The target is a KTSC domain-containing protein from Leuconostoc pseudomesenteroides.

Target sequence: MNLRRMIMIWTFVKSTTIRSVAYDEKNKDLYISFNHGAIYKYPFTPKSLYDGLLNAPSKGHYHGAYIKRRECERVELYK

Starting nanobody, numbered sequentially along the chain: QVQLQESGGGLEQAGDSLRLSCAASGLTSSDDAMGWFRQAPGKEREFVAYINLSLGMIYYTNSVKGRFTISRDNAKNTVYLQMNSLKPEDTAVYYCARSNNGRPSPSESDYDYWGQGTQVTVSS

Backbone model:
Amino acid sequence: MNLRRMIMIWTFVKSTTIRSVAYDEKNKDLYISFNHGAIYKYPFTPKSLYDGLLNAPSKGHYHGAYIKRRECERVELYK
Amino acid sequence: QVQLQESGGGLEQAGDSLRLSCAASGLTSSDDAMGWFRQAPGKEREFVAYINLSLGMIYYTNSVKGRFTISRDNAKNTVYLQMNSLKPEDTAVYYCARSNNGRPSPSESDYDYWGQGTQVTVSS
């Protein structure tokens, strides 16, 4: 466990399903916060998938096509 | 009472940089959640950036990501917005604000204290 708090940089997006996204370049982790409140971490994810998600015309469609089936875990970043 | 005062606005040319400051007073040590909004003439006030170091979170609107950097000096109770690669569409009055509940939000209704604003004008 790191004893230091990591700063995460998030981007709000326009989407019916996705609220915001973040990418941890050091660990290659993609984070997606959904409008329904859940946050998922997608480990071992190339930065190009994060960049593609941000630039996609439909973020929900992009997630379904390229991200949804990847290994992930639900995480808690808020109390 | 919480009081916020922006400074550092001015007239710049496209491509230039400018740093805004937001001095806060009356905040408690747990009031870490601050944001920047902007309002261009004839438009609604829009979210620009948010910082909460206690949660380890920074947010940007997509149009400023990679160009603007929000930071905070807790010793001085001052939040900064470093604006690089300015564009004419960045022309607006910039406001700092404190989050109602400490959570990130792009909605101005989730912020309860506001500064007076500082004008940024970017000419081509």
């Amino acid at each position: 466990m790191n004893l230091r708090r990591m700063i995460m940089i998030w981007t709000f997006v326009k989407s019916t399903t996705i609220r915001s996204v973040a990418y941890d370049e050091k660990n290659k982790d993609l984070y997606i916060s959904f409008n329904h409140g859940a946050i998922y971490k997608y480990p071992f994810t190339p930065k190009s998938l994060y960049d593609g998600l941000l630039n996609a015309p439909s973020k929900g469609h992009y997630h379904g096509a390229y991200i949804k089936r990847r290994e992930c875990e639900r995480v808690e970043l808020y109390k | 009472q919480v009081q916020l005062q922006e400074s550092g606005g001015g007239l710049e040319q496209a491509g230039d940089s400018l740093r805004l400051s937001c001095a806060a007073s009356g905040l408690t040590s747990s009031d870490d959640a601050m944001g920047w909004f902007r309002q261009a003439p004839g438009k609604e006030r829009e979210f620009v950036a948010y910082i909460n170091l206690s949660l380890g979170m920074i947010y940007y609107t997509n149009s400023v990501k990679g160009r603007f950097t929000i930071s905070r000096d807790n010793a001085k109770n001052t939040v900064y917005l470093q604006m690089n690669s300015l564009k004419p569409e960045d022309t607006a009055v910039y406001y700092c604000a404190r989050s109602n509940n400490g959570r990130p939000s792009p909605s101005e209704s989730d912020y309860d204290y506001w500064g007076q604003g500082t004008q940024v004008t970017v000419s081509s």

All structures and outcomes here are computed predictions that no experiment has checked.

What does L53Q/Y59I do to the starting nanobody?

Computed binding goes down. In CDR2, Q53 loses leucine's faint contact with target R5 and I7. I59 lies against target W10, T11 and F12 but lacks the hydroxyl that bonded to S20. Binder Y60 gains a backbone hydrogen bond to target F12, evidently too little to compensate. Either mutation could be responsible.

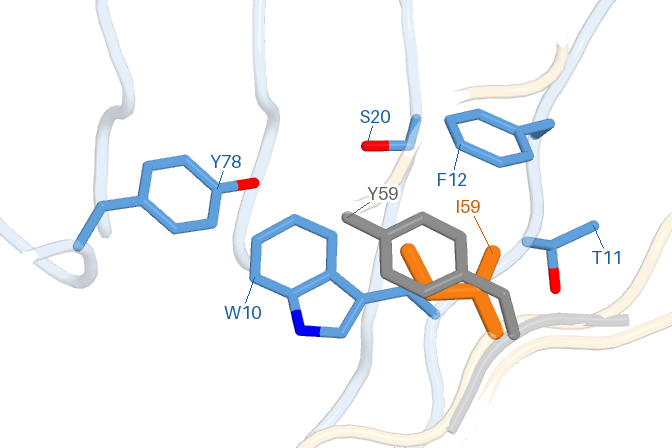
Y59I beside target W10, F12 and S20, with the old side chain gray, the new one orange and the target blue. Each close-up shows one of several predicted models, with close polar atoms joined by dashes; the discussion ignores those that don't recur across predictions.

How does G56Y fare?

It is predicted to boost binding, and this mutant becomes the working design. The CDR2 position keeps its backbone hydrogen bond with target M8, while the new ring rests against target R5, M6 and I7. Covering surface that glycine could not reach probably explains the gain.

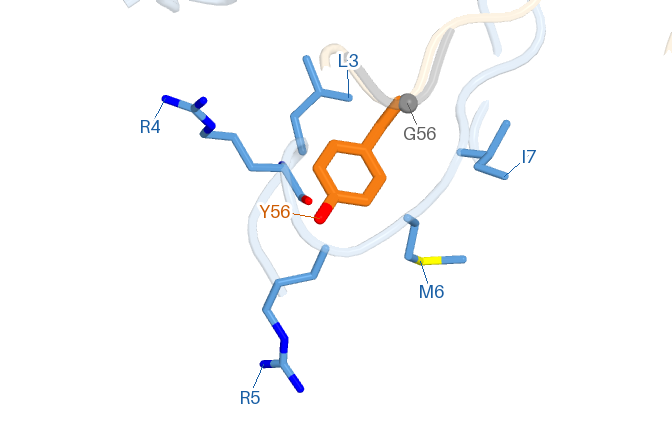
G56Y with target R5, M6 and I7.

What happens when Y59K is added?

It is predicted to be strongly deleterious. The binder's tyrosine lay against target W10 and F12 and hydrogen-bonded to S20, whereas with lysine the nanobody cannot be placed reliably. A charge may be poorly tolerated beside those aromatic rings.

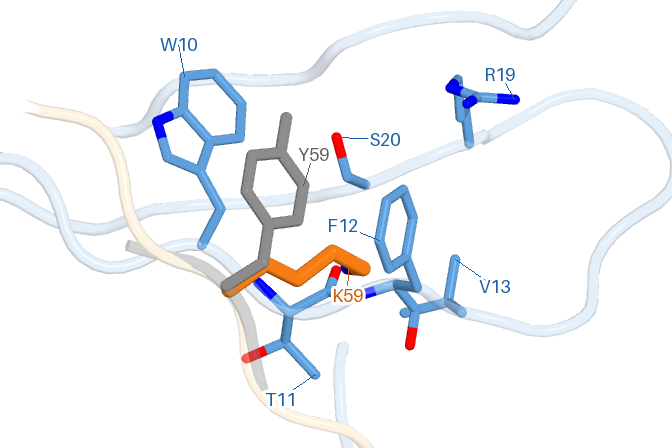
Y59K laid onto the earlier design's pose, near target W10, F12, R19 and S20.

And Y59G at the same position?

This is computed to be favorable and joins G56Y in the working design. Glycine only grazes target W10 and F12 and gives up the bond to S20, but binder framework residues Y60 and N62 both gain backbone hydrogen bonds with target F12. Removing the side chain seems to let the two backbones pair over a longer stretch.

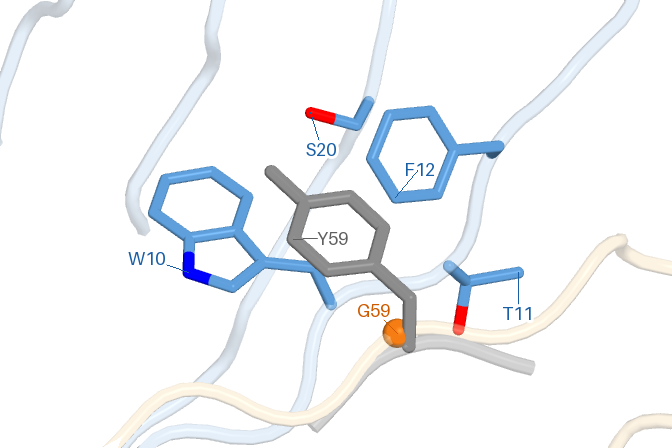
Y59G with target W10, T11, F12 and S20.

What does G59N change?

It is predicted to diminish binding. Asparagine makes fuller contact with target W10 and F12, and binder M57 also reaches W10. A polar amide may gain too little against these rings to pay for shedding its water.

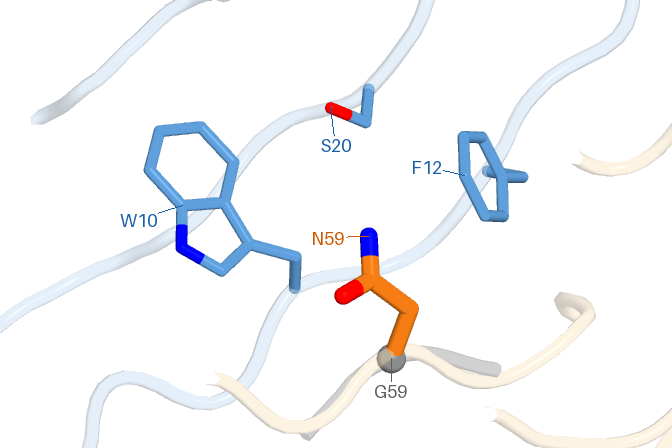
G59N beside target W10, F12 and S20.

How does L53V/P106T compare with the working design?

Computed binding drops sharply. V53 in CDR2 loses a light touch on target I7, while T106 in CDR3 meets target F12 as proline did. The contacts hardly explain so large a fall, though losing proline's rigidity may contribute.

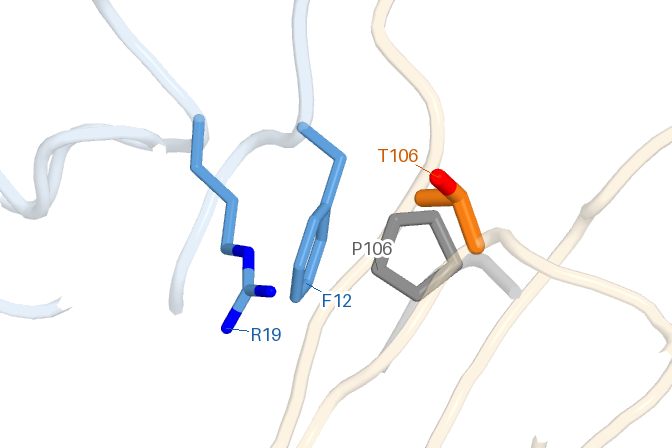
P106T near target F12 and R19.

What about P106F on its own?

It is computed to be unfavorable. Phenylalanine keeps the contact with target F12 and adds R19, while binder Y50 takes over from binder P104 against F12. Proline may shape CDR3 in a way that a larger contact surface cannot replace.

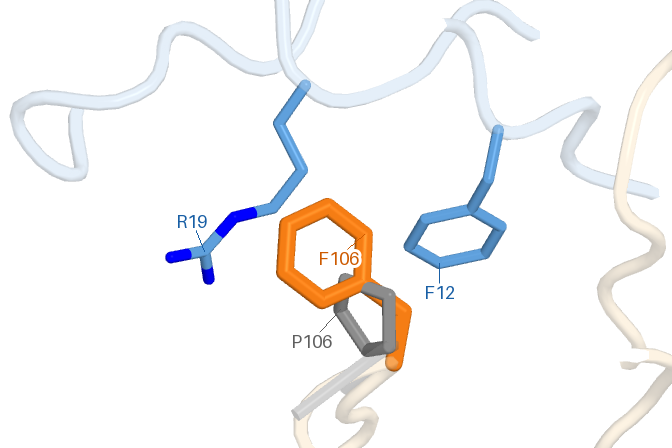
P106F with target F12 and R19.

What comes of M57W in CDR2?

The mutation is predicted to diminish binding greatly. Methionine lay against target L77 and Y78; tryptophan keeps Y78 but trades L77 for W10 and F12, and binder P104 loses its contact with F12. The rigid indole may crowd a space that suits a flexible chain.

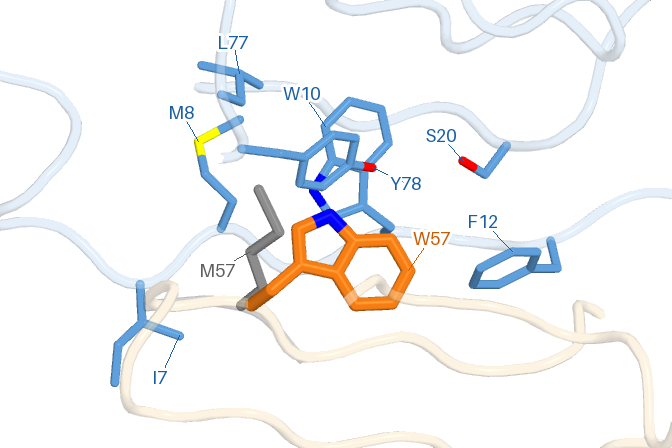
M57W among target W10, F12, L77 and Y78.

How does the design respond to Y56D?

Computed binding falls. Aspartate forms a salt bridge with target R5, touches I7 and preserves the backbone bond to M8. An exposed salt bridge often earns little in competition with water, so tyrosine's broad ring is plausibly worth more here.

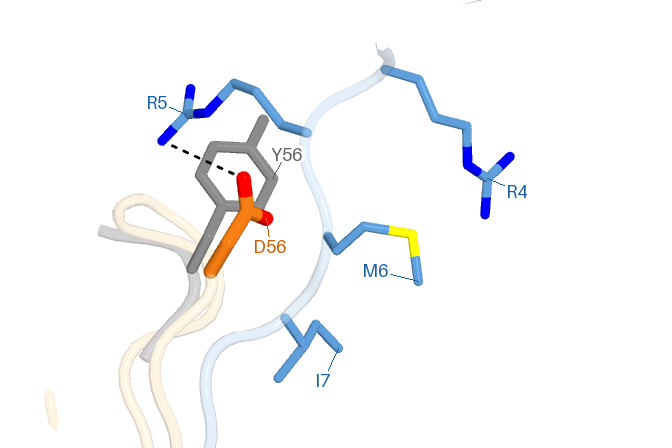
Y56D beside target R5, M6 and I7.

What is the effect of L55I/R103V?

The pair is predicted to be deleterious. In CDR2, I55 settles against target Y78, which leucine only brushed, and in CDR3, V103 contacts Y78 as arginine did. These contacts do not account for the decline, and neither mutation can be singled out.

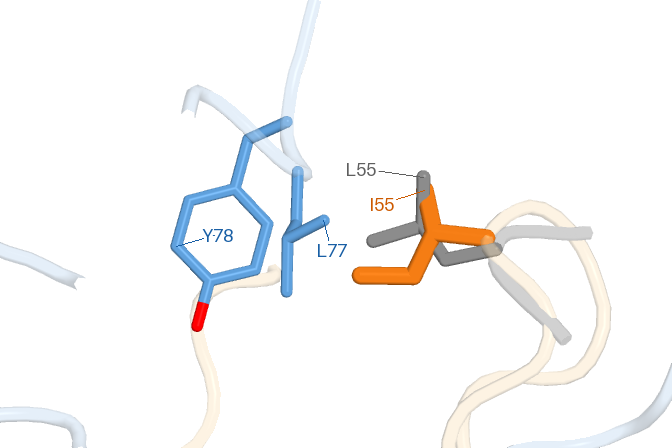
L55I with target L77 and Y78.

Where does the combination Y56D/I58Y lead?

It is computed to be highly unfavorable. D56 touches target I7 instead of R5, and Y58 extends isoleucine's contact with target I7 to I9, with the backbone bonds to M8 and W10 intact. The loss exceeds that of Y56D alone, suggesting that a bulky ring fits poorly at binder position 58, at least alongside D56.

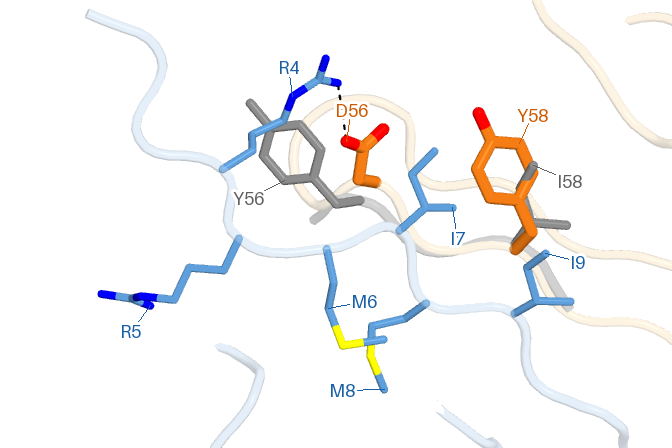
Y56D/I58Y with target R5, I7, M8 and I9.

What does L53Q do by itself?

Computed binding goes down steeply. Leucine only skims target I7, and glutamine makes no lasting contact. That difference is small for such an effect, so the leucine may also support the shape of CDR2.

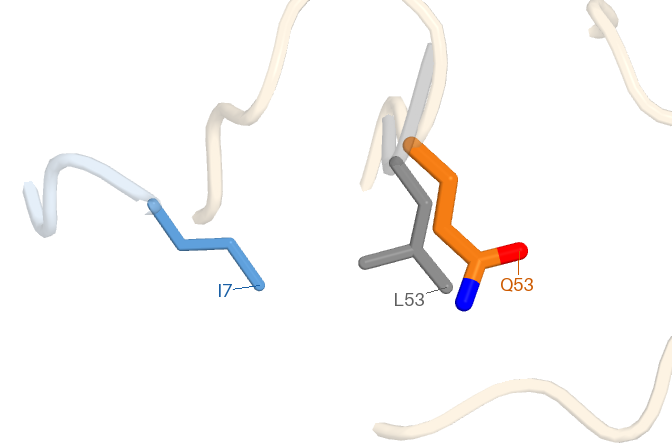
L53Q near target I7.

And L53V by itself?

It is predicted to diminish binding. Valine loses the touch on target I7, and binder R103 leaves target Y78. The penalty is milder than glutamine's, which fits a preference for a nonpolar side chain with leucine's reach. It is also milder than that of L53V/P106T, implying that P106T added to the cost there.

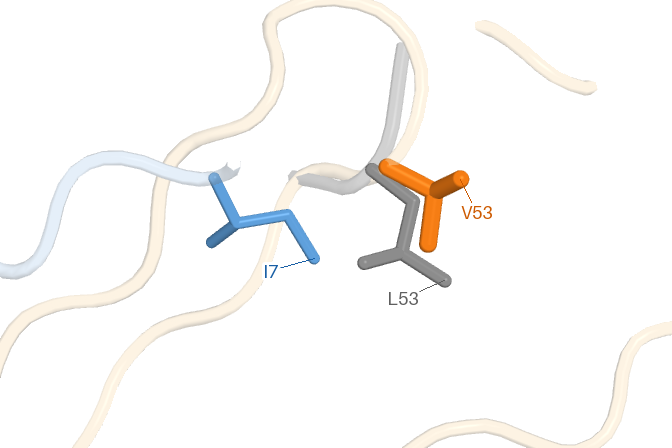
L53V near target I7.

How does I58V/Y111F turn out?

This mutant is predicted to be beneficial, and both mutations enter the working design. V58 keeps the backbone bonds to target M8 and W10 and touches I9 as well as I7. Position 111 in CDR3 has no stable target contact before or after.

Elsewhere, binder Y50, L55 and M57 gain contacts with target F12, K79 and M8, respectively. Binder M57 releases target Y78, and binder P104 and P106 release target F12. The interface appears to resettle, but the credit cannot be assigned to one mutation.

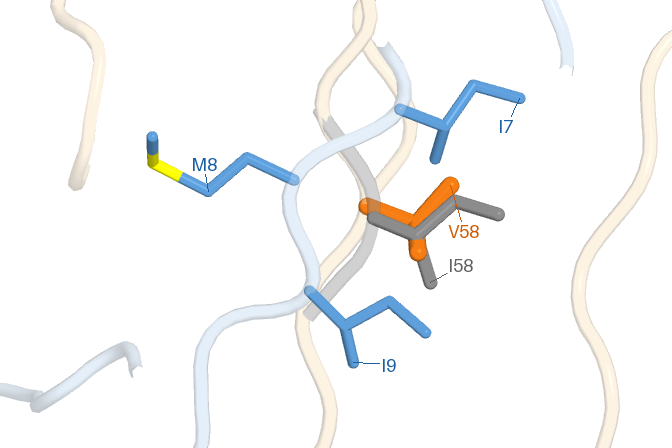
I58V alongside target I7, M8 and I9.

What follows from G102L in CDR3?

The change is computed to be unfavorable. Glycine lightly touched target Y78; leucine instead reaches target K79, which binder L55 then loses. The new side chain may simply displace an existing contact while restricting the loop's backbone.

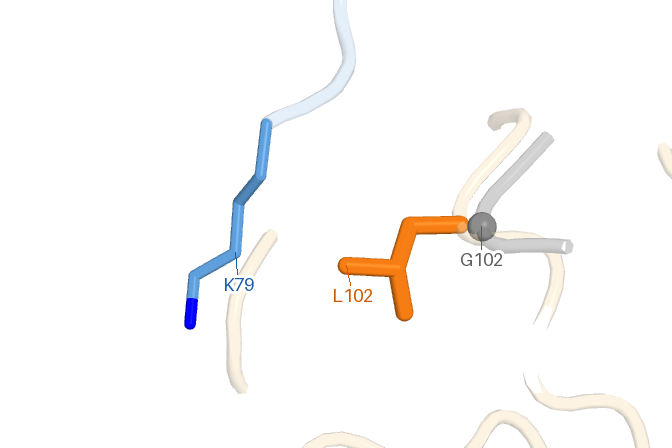
G102L beside target K79.

What happens with G59E?

Computed binding falls a long way. Glutamate presses against target W10 and F12, forms a salt bridge with R19 and hydrogen-bonds to S20. However, the nanobody shifts, and its N62 loses the backbone bond to target F12, while its L55 and M57 leave target Y78 and M8. The new bonds seem to cost the close fit that glycine allows.

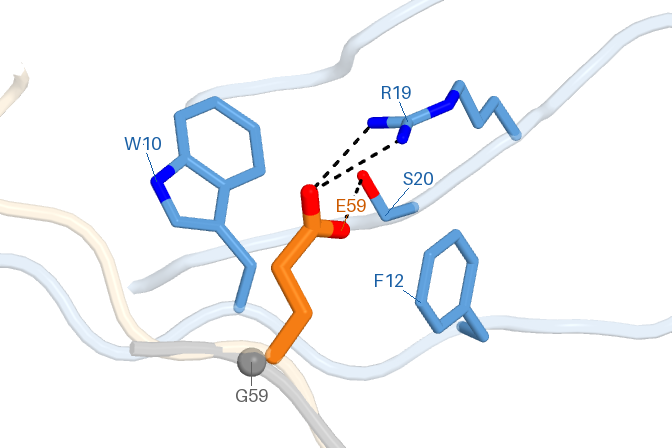
G59E with target W10, F12, R19 and S20.

What does Y50V/L55R do in the binder's CDR2?

It is predicted to be deleterious. V50 scarcely reaches target F12, where the tyrosine ring had rested, and R55 keeps target Y78 but loses K79. Lost aromatic packing and repulsion between arginine and lysine are both plausible causes that this mutant cannot separate.

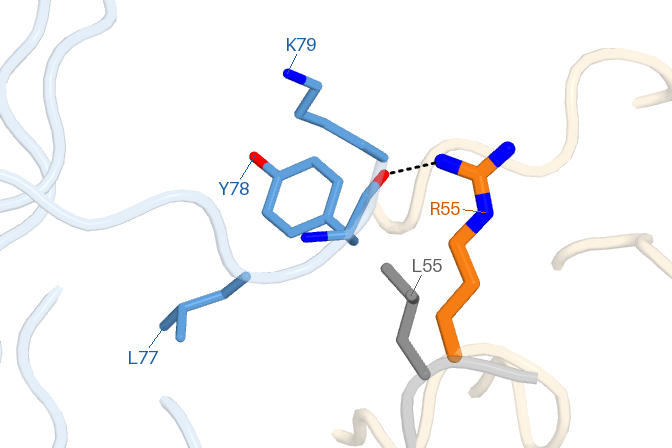
L55R near target L77, Y78 and K79.

Which design comes out best overall?

It is G56Y/I58V/Y59G/Y111F, whose predicted binding is far better than the starting nanobody's and whose interface is modelled with confidence.

Final sequence: QVQLQESGGGLEQAGDSLRLSCAASGLTSSDDAMGWFRQAPGKEREFVAYINLSLYMVGYTNSVKGRFTISRDNAKNTVYLQMNSLKPEDTAVYYCARSNNGRPSPSESDFDYWGQGTQVTVSS

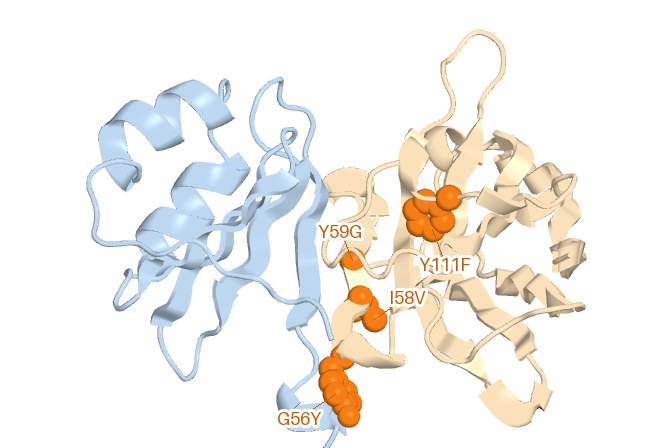
The whole final complex, with the target pale blue, the binder pale orange and the side chains that differ from the start as orange spheres.

What does this target want from a binder?

The predictions favor backbone pairing along the target's strand, with binder Y56, V58, Y60 and N62 hydrogen-bonding to target M8, W10 and F12. Along this stretch they prefer an aromatic ring at binder position 56, flexible methionine at 57, a compact branched side chain at 58 and glycine at 59.

Around that core, binder F47 and Y50 place rings against target F12, and binder L55, R103 and P104 cover the target's L77 to K79 tail. Polar links join binder D31 to target K79, binder K65 to target T11 and Y50, and binder S105 to target R19, S20 and S33.

The predictions also favor keeping the binder's L53, G102 and P106, despite their limited direct contact in the final design. They argue against large rings at 57 and probably 58, aspartate at 56, and above all a charge at 59. An added contact or salt bridge is not enough to raise computed binding here, particularly when it disturbs the backbone pairing.